A tyrosine on one helix of the target, the Activator of Hsp90 ATPase homologue 1/2-like C-terminal domain-containing protein, lay where the CDR1 and CDR2 loops of the starting nanobody met.

Target sequence: METIETLEFKIRIKASAEKVWSVLWNDETYKKWTGAFCEGSYAVSDWNEGDKIHFMSPNGEGMNSIIEKKTPNEYMAFKHLGEIKDFKELPIDDETKKWSGAMETYRLTVDDEFTDLVAQVDVVEKYIDYFKEAFPKGLETVKELSEK

Starting nanobody: EVQLVESGGGVVQPGRSLRLSCAASGFTLSNFFMHWVRQAPGKGLEWIGNILRYGFTQYNPSLKSLVTISRDDSTNTLYLQMNSLRAEDTAIYYCAREMPQPGWFRTGYLNFDYWGKGTLVTVSS

Structure prediction before any mutation:
């Protein structure tokens, strides 16, 4: 793994922060907007700050993470810890340590009838261009679902 | 059933061009990251490049000026265009499907869940 960079993505949504928050983290809508990255992707968690969260593909590959910070309707931060294979967490070995602690955050800011969503994600350099294409598509789905 | 079938290999003269095909069945190509990989005689696997879900391509820097990856979604077929072929391009060429991963973070480790049987390209003067 070469280098990790933090990318930032912004989108303005004509909906309440409560609505945007629900679209982001409700299981049904979560699957829809994250489908831009992985068809059939889902998350398994009790969704409380400090809880474990598993980000999963349908094939049993995934990311073992923790909900580092949760301020409802305002801020969500995930810290990625290790890999999942065959639906099981793998040990954090020397290769995993090169990226373990990578962050993914979502901030909502209300501006009159709009909510401004700012996502920041740590990305391995190899996948920067993919994320620059895929992440905006996911956020457009969040906007569409929120504004219905 | 997922299947990947490469074709278009054969004997070609140096300096010529060749297009390889990979016919996919059992899945929609555009929903996956697809790769071309080759193995020269007595050598390890060499990654050539990929095409991502939305058509974005990445290439091995040493091969970037010589190859182009594309796909035809209507025929569910992946292509590798190779130009200015050289003797060192002699290899078995494989197409491979990258195992789906959750999209937010990727470790950089390539893991392929389906792999073709390959097509041999021999560049001979």
């Amino acid at each position: 793994m070469e280098t990790i960079e933090t990318l930032e993505f912004k989108i303005r949504i004509k909906a309440s922060a409560e609505k945007v928050w629900s679209v982001l983290w409700n299981d049904e809508t979560y699957k829809k907007w994250t489908g831009a990255f992985c068809e059939g992707s889902y998350a398994v968690s009790d969704w409380n700050e400090g809880d474990k969260i598993h980000f999963m593909s349908p094939n049993g590959e995934g990311m073992n993470s923790i909900i580092e910070k949760k301020t409802p309707n305002e801020y969500m931060a995930f810290k990625h810890l290790g890999e999942i294979k065959d639906f099981k967490e793998l040990p954090i070995d020397d290769e995993t340590k090169k990226w373990s602690g990578a962050m993914e955050t979502y901030r909502l800011t209300v501006d009159d009838e709009f909510t401004d969503l700012v996502a920041q994600v740590d990305v391995v350099e190899k996948y920067i261009d993919y994320f620059k294409e895929a992440f905006p598509k996911g956020l457009e789905t969040v906007k569409e679902l929120s504004e219905k | 059933e997922v299947q990947l079938v490469e074709s278009g290999g054969g004997v070609v003269q140096p300096g010529r061009s060749l297009r390889l095909s990979c016919a996919a069945s059992g899945f929609t190509l555009s929903n996956f990251f697809m790769h071309w990989v080759r193995q020269a005689p007595g050598k390890g696997l060499e990654w050539i490049g990929n095409i991502l879900r939305y058509g974005f391509t990445q290439y091995n820097p040493s091969l970037k000026s010589l190859v182009t990856i594309s796909r035809d979604d209507s025929t569910n077929t992946l292509y590798l265009q190779m130009n200015s072929l050289r003797a060192e391009d002699t290899a078995i060429y494989y197409c491979a499907r990258e195992m789906p991963q959750p999209g937010w973070f990727r470790t950089g480790y390539l893991n392929f869940d389906y792999w073709g049987k390959g097509t041999l390209v021999t560049v001979s003067s």

That tyrosine was the target's Y130, and beside it the binder's CDR3 reached across to the target's strands. All structures and binding effects here were computed, and however reasonable they look, none was measured. Numbering runs sequentially along each chain, without an antibody scheme, and every swap was in the binder.

The first variant, R106D, replaced a CDR3 arginine that rested against the target's Y127. It was a poorer predicted binder than the start and could not be placed reliably. A short carboxylate probably suited this largely acidic site less well than a long, positive side chain.

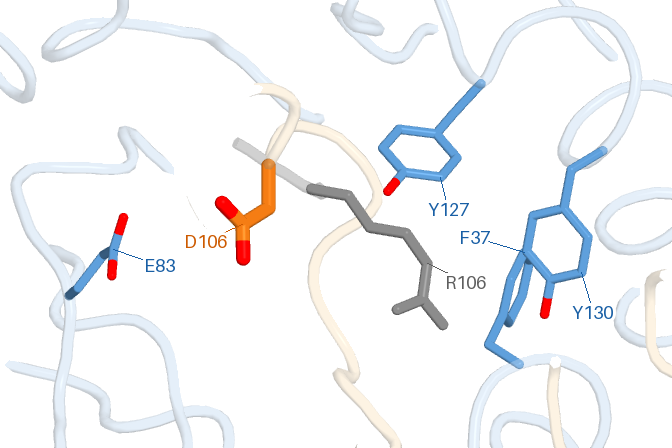
R106D laid onto the earlier pose near target E83 and Y127, with the old side chain gray, the new one orange and target residues blue. Dashes in these pictures mark polar contacts in a single prediction; the text goes by what most predictions agree on, which may be fewer bonds.

F33I, Q101I and G108P came together. F33 had touched the target's Y130, Q101 had grazed its F37, C38 and S57, and the G108 backbone had hydrogen-bonded to its K126. The set was expected to hurt, and no clear pose emerged. Proline restricts the backbone and isoleucine lacks an aromatic face, but no swap could be singled out.

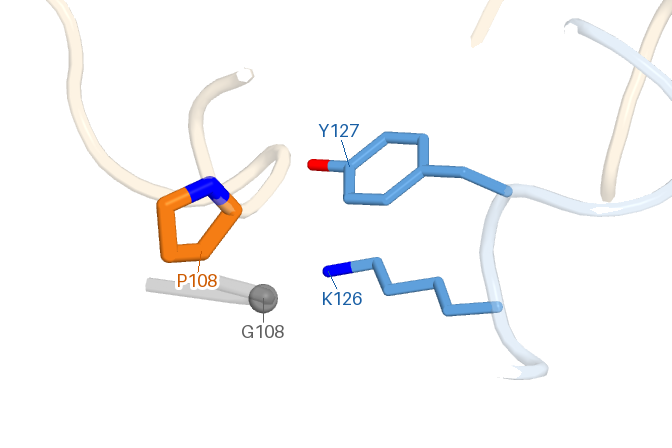
G108P overlaid on the earlier pose, beside target K126 and Y127.

P102F changed a CDR3 proline seated against the target's F55, M56, S57, E61 and G62. By the model, this variant was less likely to bind than the start. Its placement was uncertain, perhaps because the larger ring did not fit against those strands or the loop needed proline's rigidity.

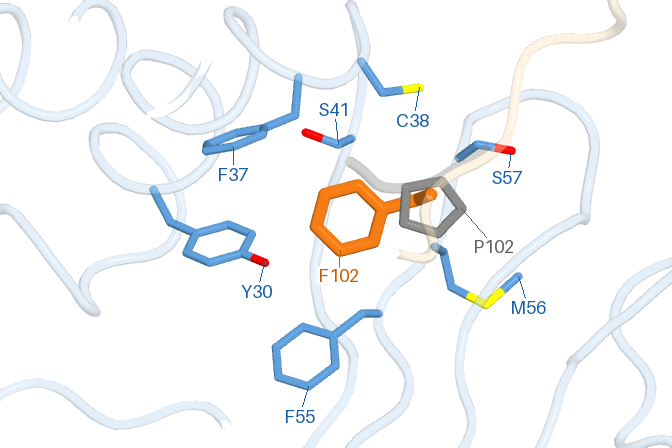
P102F with target F55, M56 and S57.

Q58W and G103F altered a CDR2 glutamine, hydrogen-bonded to the backbone of target K126, and a CDR3 glycine that brushed target F37 and C38. The pair was predicted to be harmful, and the start remained the best design so far. No dependable pose was available to separate a lost hydrogen bond from too much added bulk.

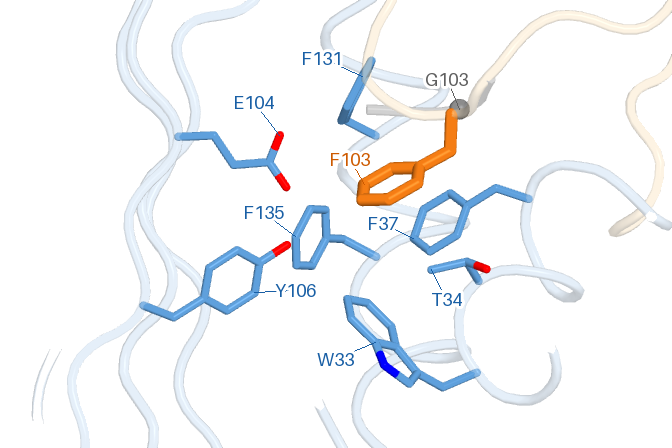
G103F among target W33, F37, F131 and F135.

G103N and G108D gave side chains to two CDR3 glycines, one near target F37 and C38, the other bonded through its backbone to target K126. The variant was a far better predicted binder and became the best design so far. N103 settled against target M63 and W99, while D108 touched target E95 despite their like charges. The binder's W104 left target W33, T34 and E104 and gained Y127, and its M99 and Q101 gained target N59 and E61, respectively. This suggested that the loop had reseated, though neither swap could take the credit alone.

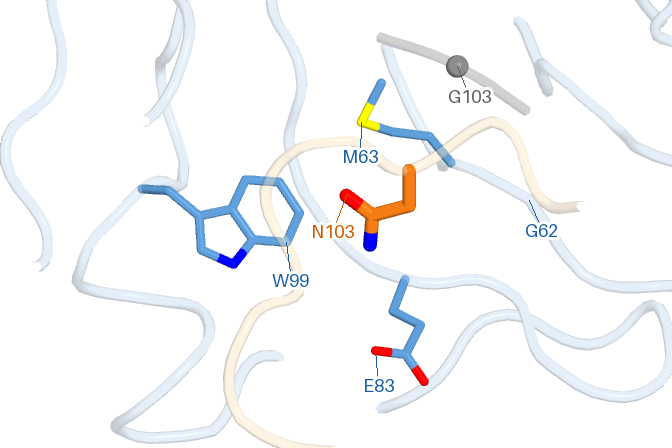
G103N near target M63 and W99, with the old binder laid onto the new pose.

On that background, M99Y replaced a CDR3 methionine lying against target N59 and E61. The swap was expected to help and was carried forward. Y99 lay along target S57, P58 and N59 and hydrogen-bonded to the backbone of target E39, so a ring with a polar tip seemed to suit these loops. Elsewhere, the binder's N111 gained a hydrogen bond to target E61, its P100 and W104 met target C38, and P100 lost a backbone bond to target S57.

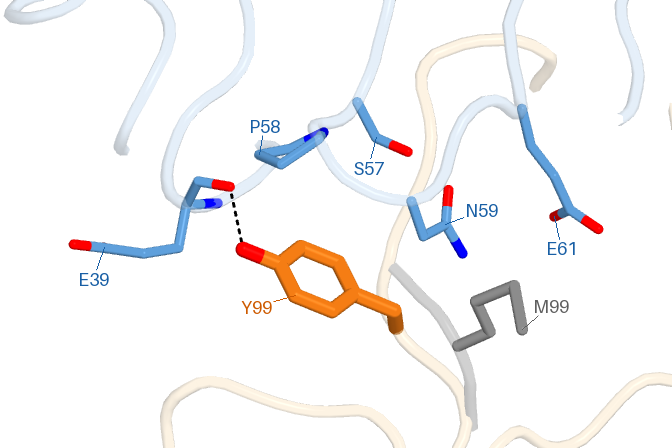
M99Y with target E39, S57, P58 and N59.

The next variant combined L52K, Y99H and W104Y. L52 in CDR2 had touched target Y127 and Y130, Y99 had spanned the target's E39 and N59 loops, and W104 had sat among target F37, C38, Y127, Y130 and F131. The model made it far less likely to bind than the best design so far. K52 kept leucine's neighbours and Y104 hydrogen-bonded to the backbone of target F37, but H99 retained only target N59. Polar groups among aromatic rings, or the reduced contact at 99, may have been costly.

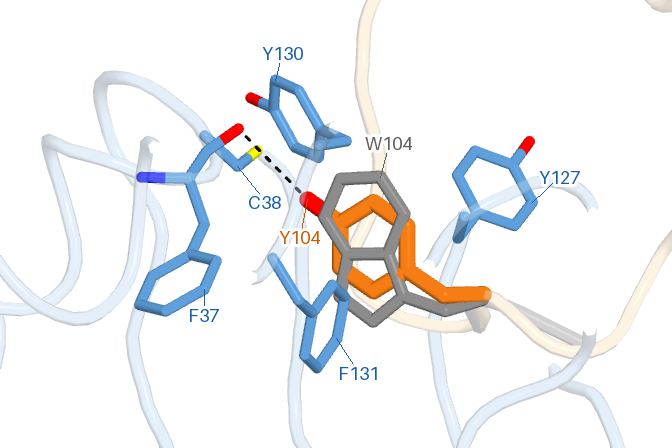
W104Y among target F37, Y127, Y130 and F131.

R53T, Y99E and W104F revisited two of those positions and changed a CDR2 arginine that hydrogen-bonded to the backbone of target G35 and A36. Predicted binding was about the same, and the swaps were not kept. T53 only skimmed target Y130, E99 hydrogen-bonded to target N59 close to the like-charged E61, and F104 preserved the aromatic contacts. The contacts did not explain why losing the backbone bonds cost so little.

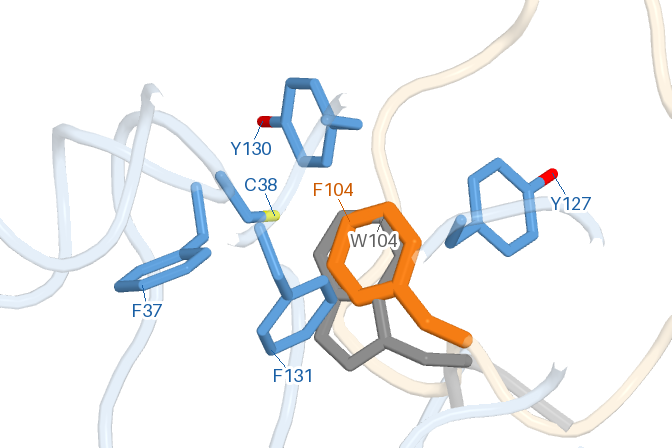
W104F among target F37, Y127, Y130 and F131.

L52W enlarged the leucine that leaned on target Y127 and Y130. The result was a poorer predicted binder. Tryptophan kept both tyrosines and also reached target K126, so more contact did not mean a better design; the big ring may have crowded its neighbours.

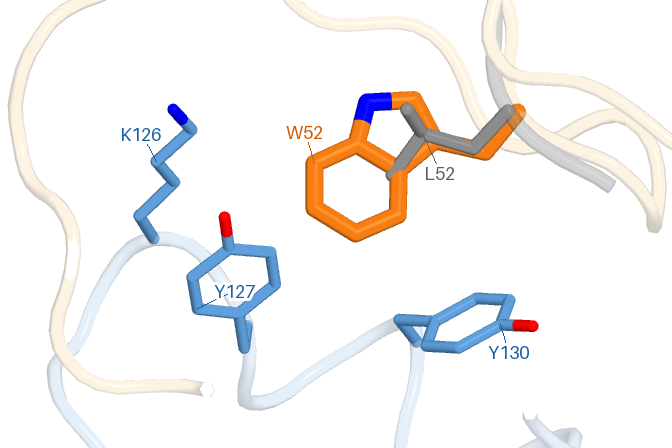
L52W beside target K126, Y127 and Y130.

Y54K, F56H and R106W were tried as a set. In CDR2, Y54 had hydrogen-bonded to the backbone of target A36 and lain along target Y130, E133, A134 and K137, while F56 covered target D129, Y130 and E133. R106 by then formed salt bridges with target E61 and E83. The set was predicted to be very harmful and gave no trustworthy pose. Both helix packing and charge pairing had plausibly suffered.

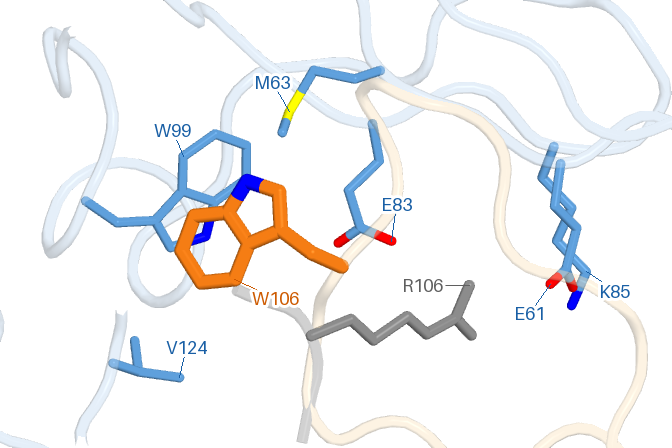
R106W overlaid on the earlier pose, near target E61, E83 and W99.

Y54K was then made alone, replacing the ring between target A36 and the Y130 helix. This too was a far poorer predicted binder, with no settled placement. Lysine might have been expected to pair with target E133, but it apparently could not stand in for tyrosine's flat surface and hydroxyl.

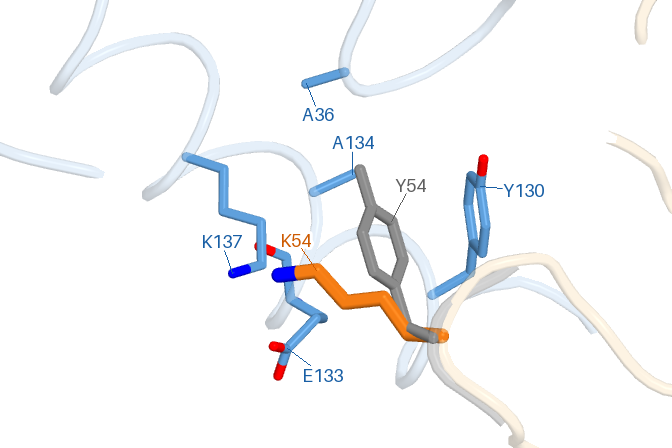
Y54K overlaid on the earlier pose, with target A36, Y130, E133 and K137.

F33K, Q58D and N103Q changed the binder's contacts with target Y130, with K126, and with M63 and W99, respectively. Together they were expected to hurt badly, and the complex could not be modelled with confidence. Possible causes included a charge in place of the ring at 33, a shorter reach at 58 and a longer one at 103.

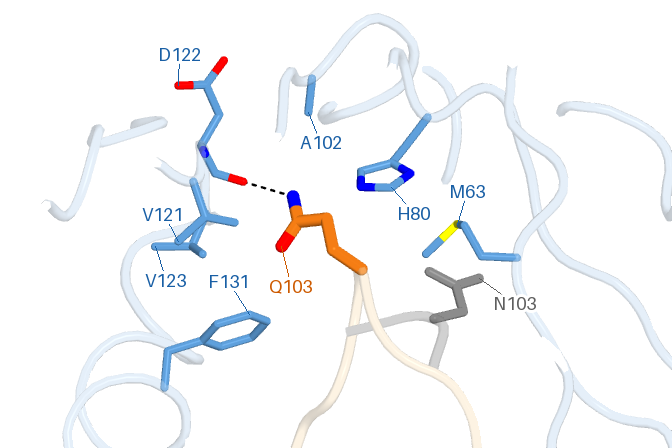
N103Q with target M63, H80, A102 and D122.

F56V, W104L and T107K followed. F56 had lain on the helix at target D129, Y130 and E133, W104 had occupied the target's aromatic cluster, and T107 by then only brushed target E2 and K126. By the model, this variant was more likely to bind, and it became the best design so far. V56 kept target D129 and Y130, L104 kept target Y127, Y130 and F131, and K107 formed a salt bridge with target E95. The binder's R53 also gained a hydrogen bond to the backbone of target F37. The new charge pair was a plausible contributor, as was an easier fit for smaller hydrophobic groups, but these were not tested separately.

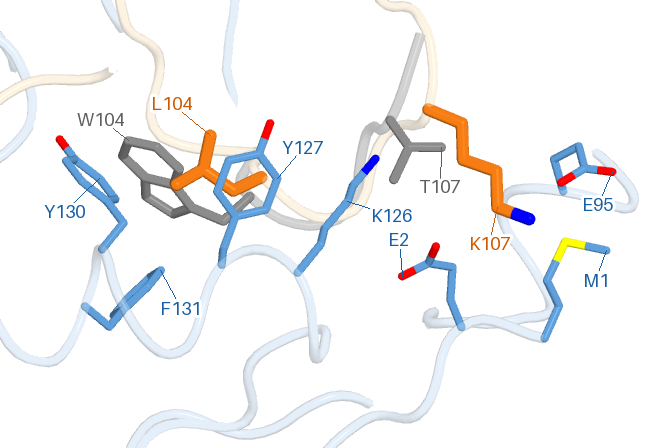
W104L and T107K with target E95, Y127, Y130 and F131.

Y54G removed the side chain that linked the backbone of target A36 to the Y130 helix. Against the updated design, it was predicted to be very harmful, and no reliable pose was found. Together with the lysine result, this pointed to the loss of tyrosine itself as the problem.

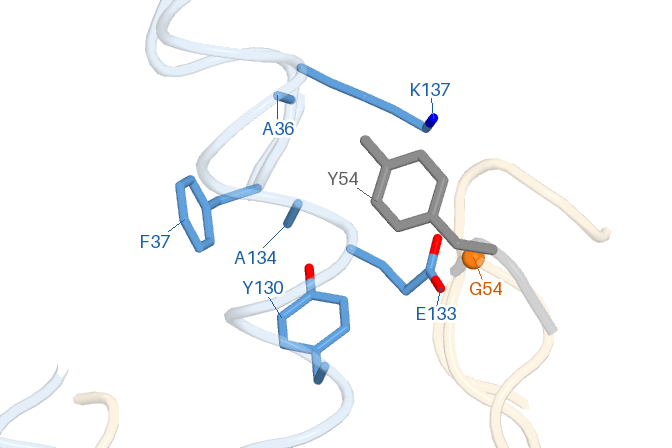
Y54G overlaid on the earlier pose, with target A36, Y130, A134 and K137.

V56Y, P100K and P102V replaced the valine on target D129 and Y130, the proline on target C38, and the proline on target F55, M56, S57 and G62. The variant was far less likely to bind, by the model. K100 made a salt bridge and a backbone-directed hydrogen bond with target E39, while the binder's Y99 lost its own bond there. Y56 traded target Y130 for E133, and V102 kept the strand contacts. Removing both prolines may have loosened CDR3, a cost that contacts alone would not show.

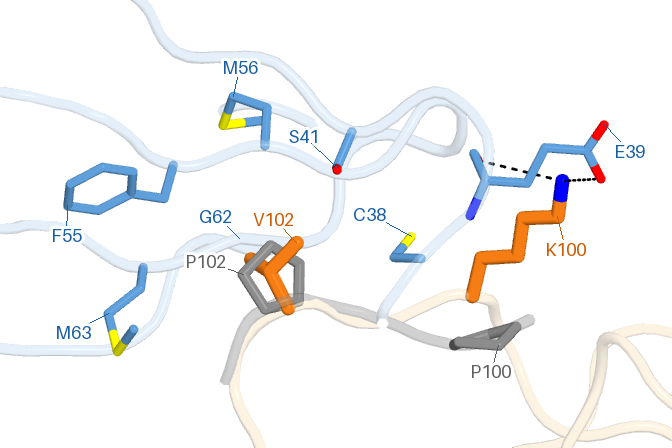
P102V and P100K with target C38, E39, F55 and M56.

R53P, Q101I and Y109D changed the arginine bonded to the backbone of target G35, A36 and F37, the glutamine against target E61, and a CDR3 tyrosine with no lasting target contact. They gave a poorer predicted binder. P53 touched target Y130 without those bonds, I101 stayed on target E61, D109 found no steady partner, and Y99 lost its bond to target E39. Since an earlier set had replaced R53 without net harm, proline's backbone constraint or the other swaps may have mattered more than the missing arginine.

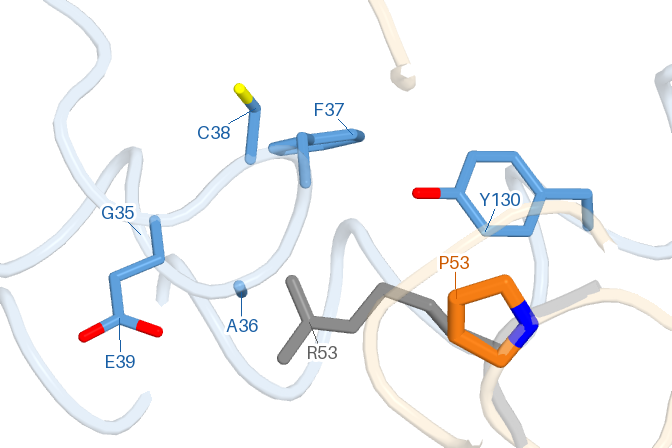
R53P near target G35, A36, F37 and Y130.

The best design overall carried F56V, M99Y, G103N, W104L, T107K and G108D. It was a far better predicted binder than the start, with a confidently modelled interface.

Final nanobody: EVQLVESGGGVVQPGRSLRLSCAASGFTLSNFFMHWVRQAPGKGLEWIGNILRYGVTQYNPSLKSLVTISRDDSTNTLYLQMNSLRAEDTAIYYCAREYPQPNLFRKDYLNFDYWGKGTLVTVSS

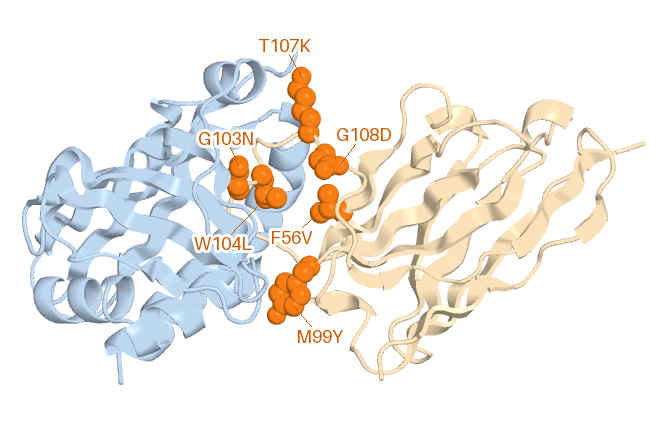
The final complex, with the target pale blue, the binder pale orange and side chains that differ from the start as orange spheres.

The predictions favored a binder that surrounded the target's Y130 with hydrophobic side chains and hydrogen-bonded to nearby backbone. Tyrosine at binder position 54 was the clearest requirement, accompanied by F33 and a modest leucine at 52, while valine at 56 and leucine at 104 were large enough. In CDR3 they favored tyrosine at 99 across the target's loops, proline at 102 against its strands, and N103 with D108, a pair tested only together. The best design also set K107 opposite target E95 and kept F105, never varied, against target M63, H80 and W99. The predictions argued against an acid at binder position 106, large rings at 52 or 102, and lysine or glycine at 54. Less directly, they disfavored sets that put lysine at 33 or 52, added proline at 53 or 108, or removed both CDR3 prolines, even when new contacts appeared.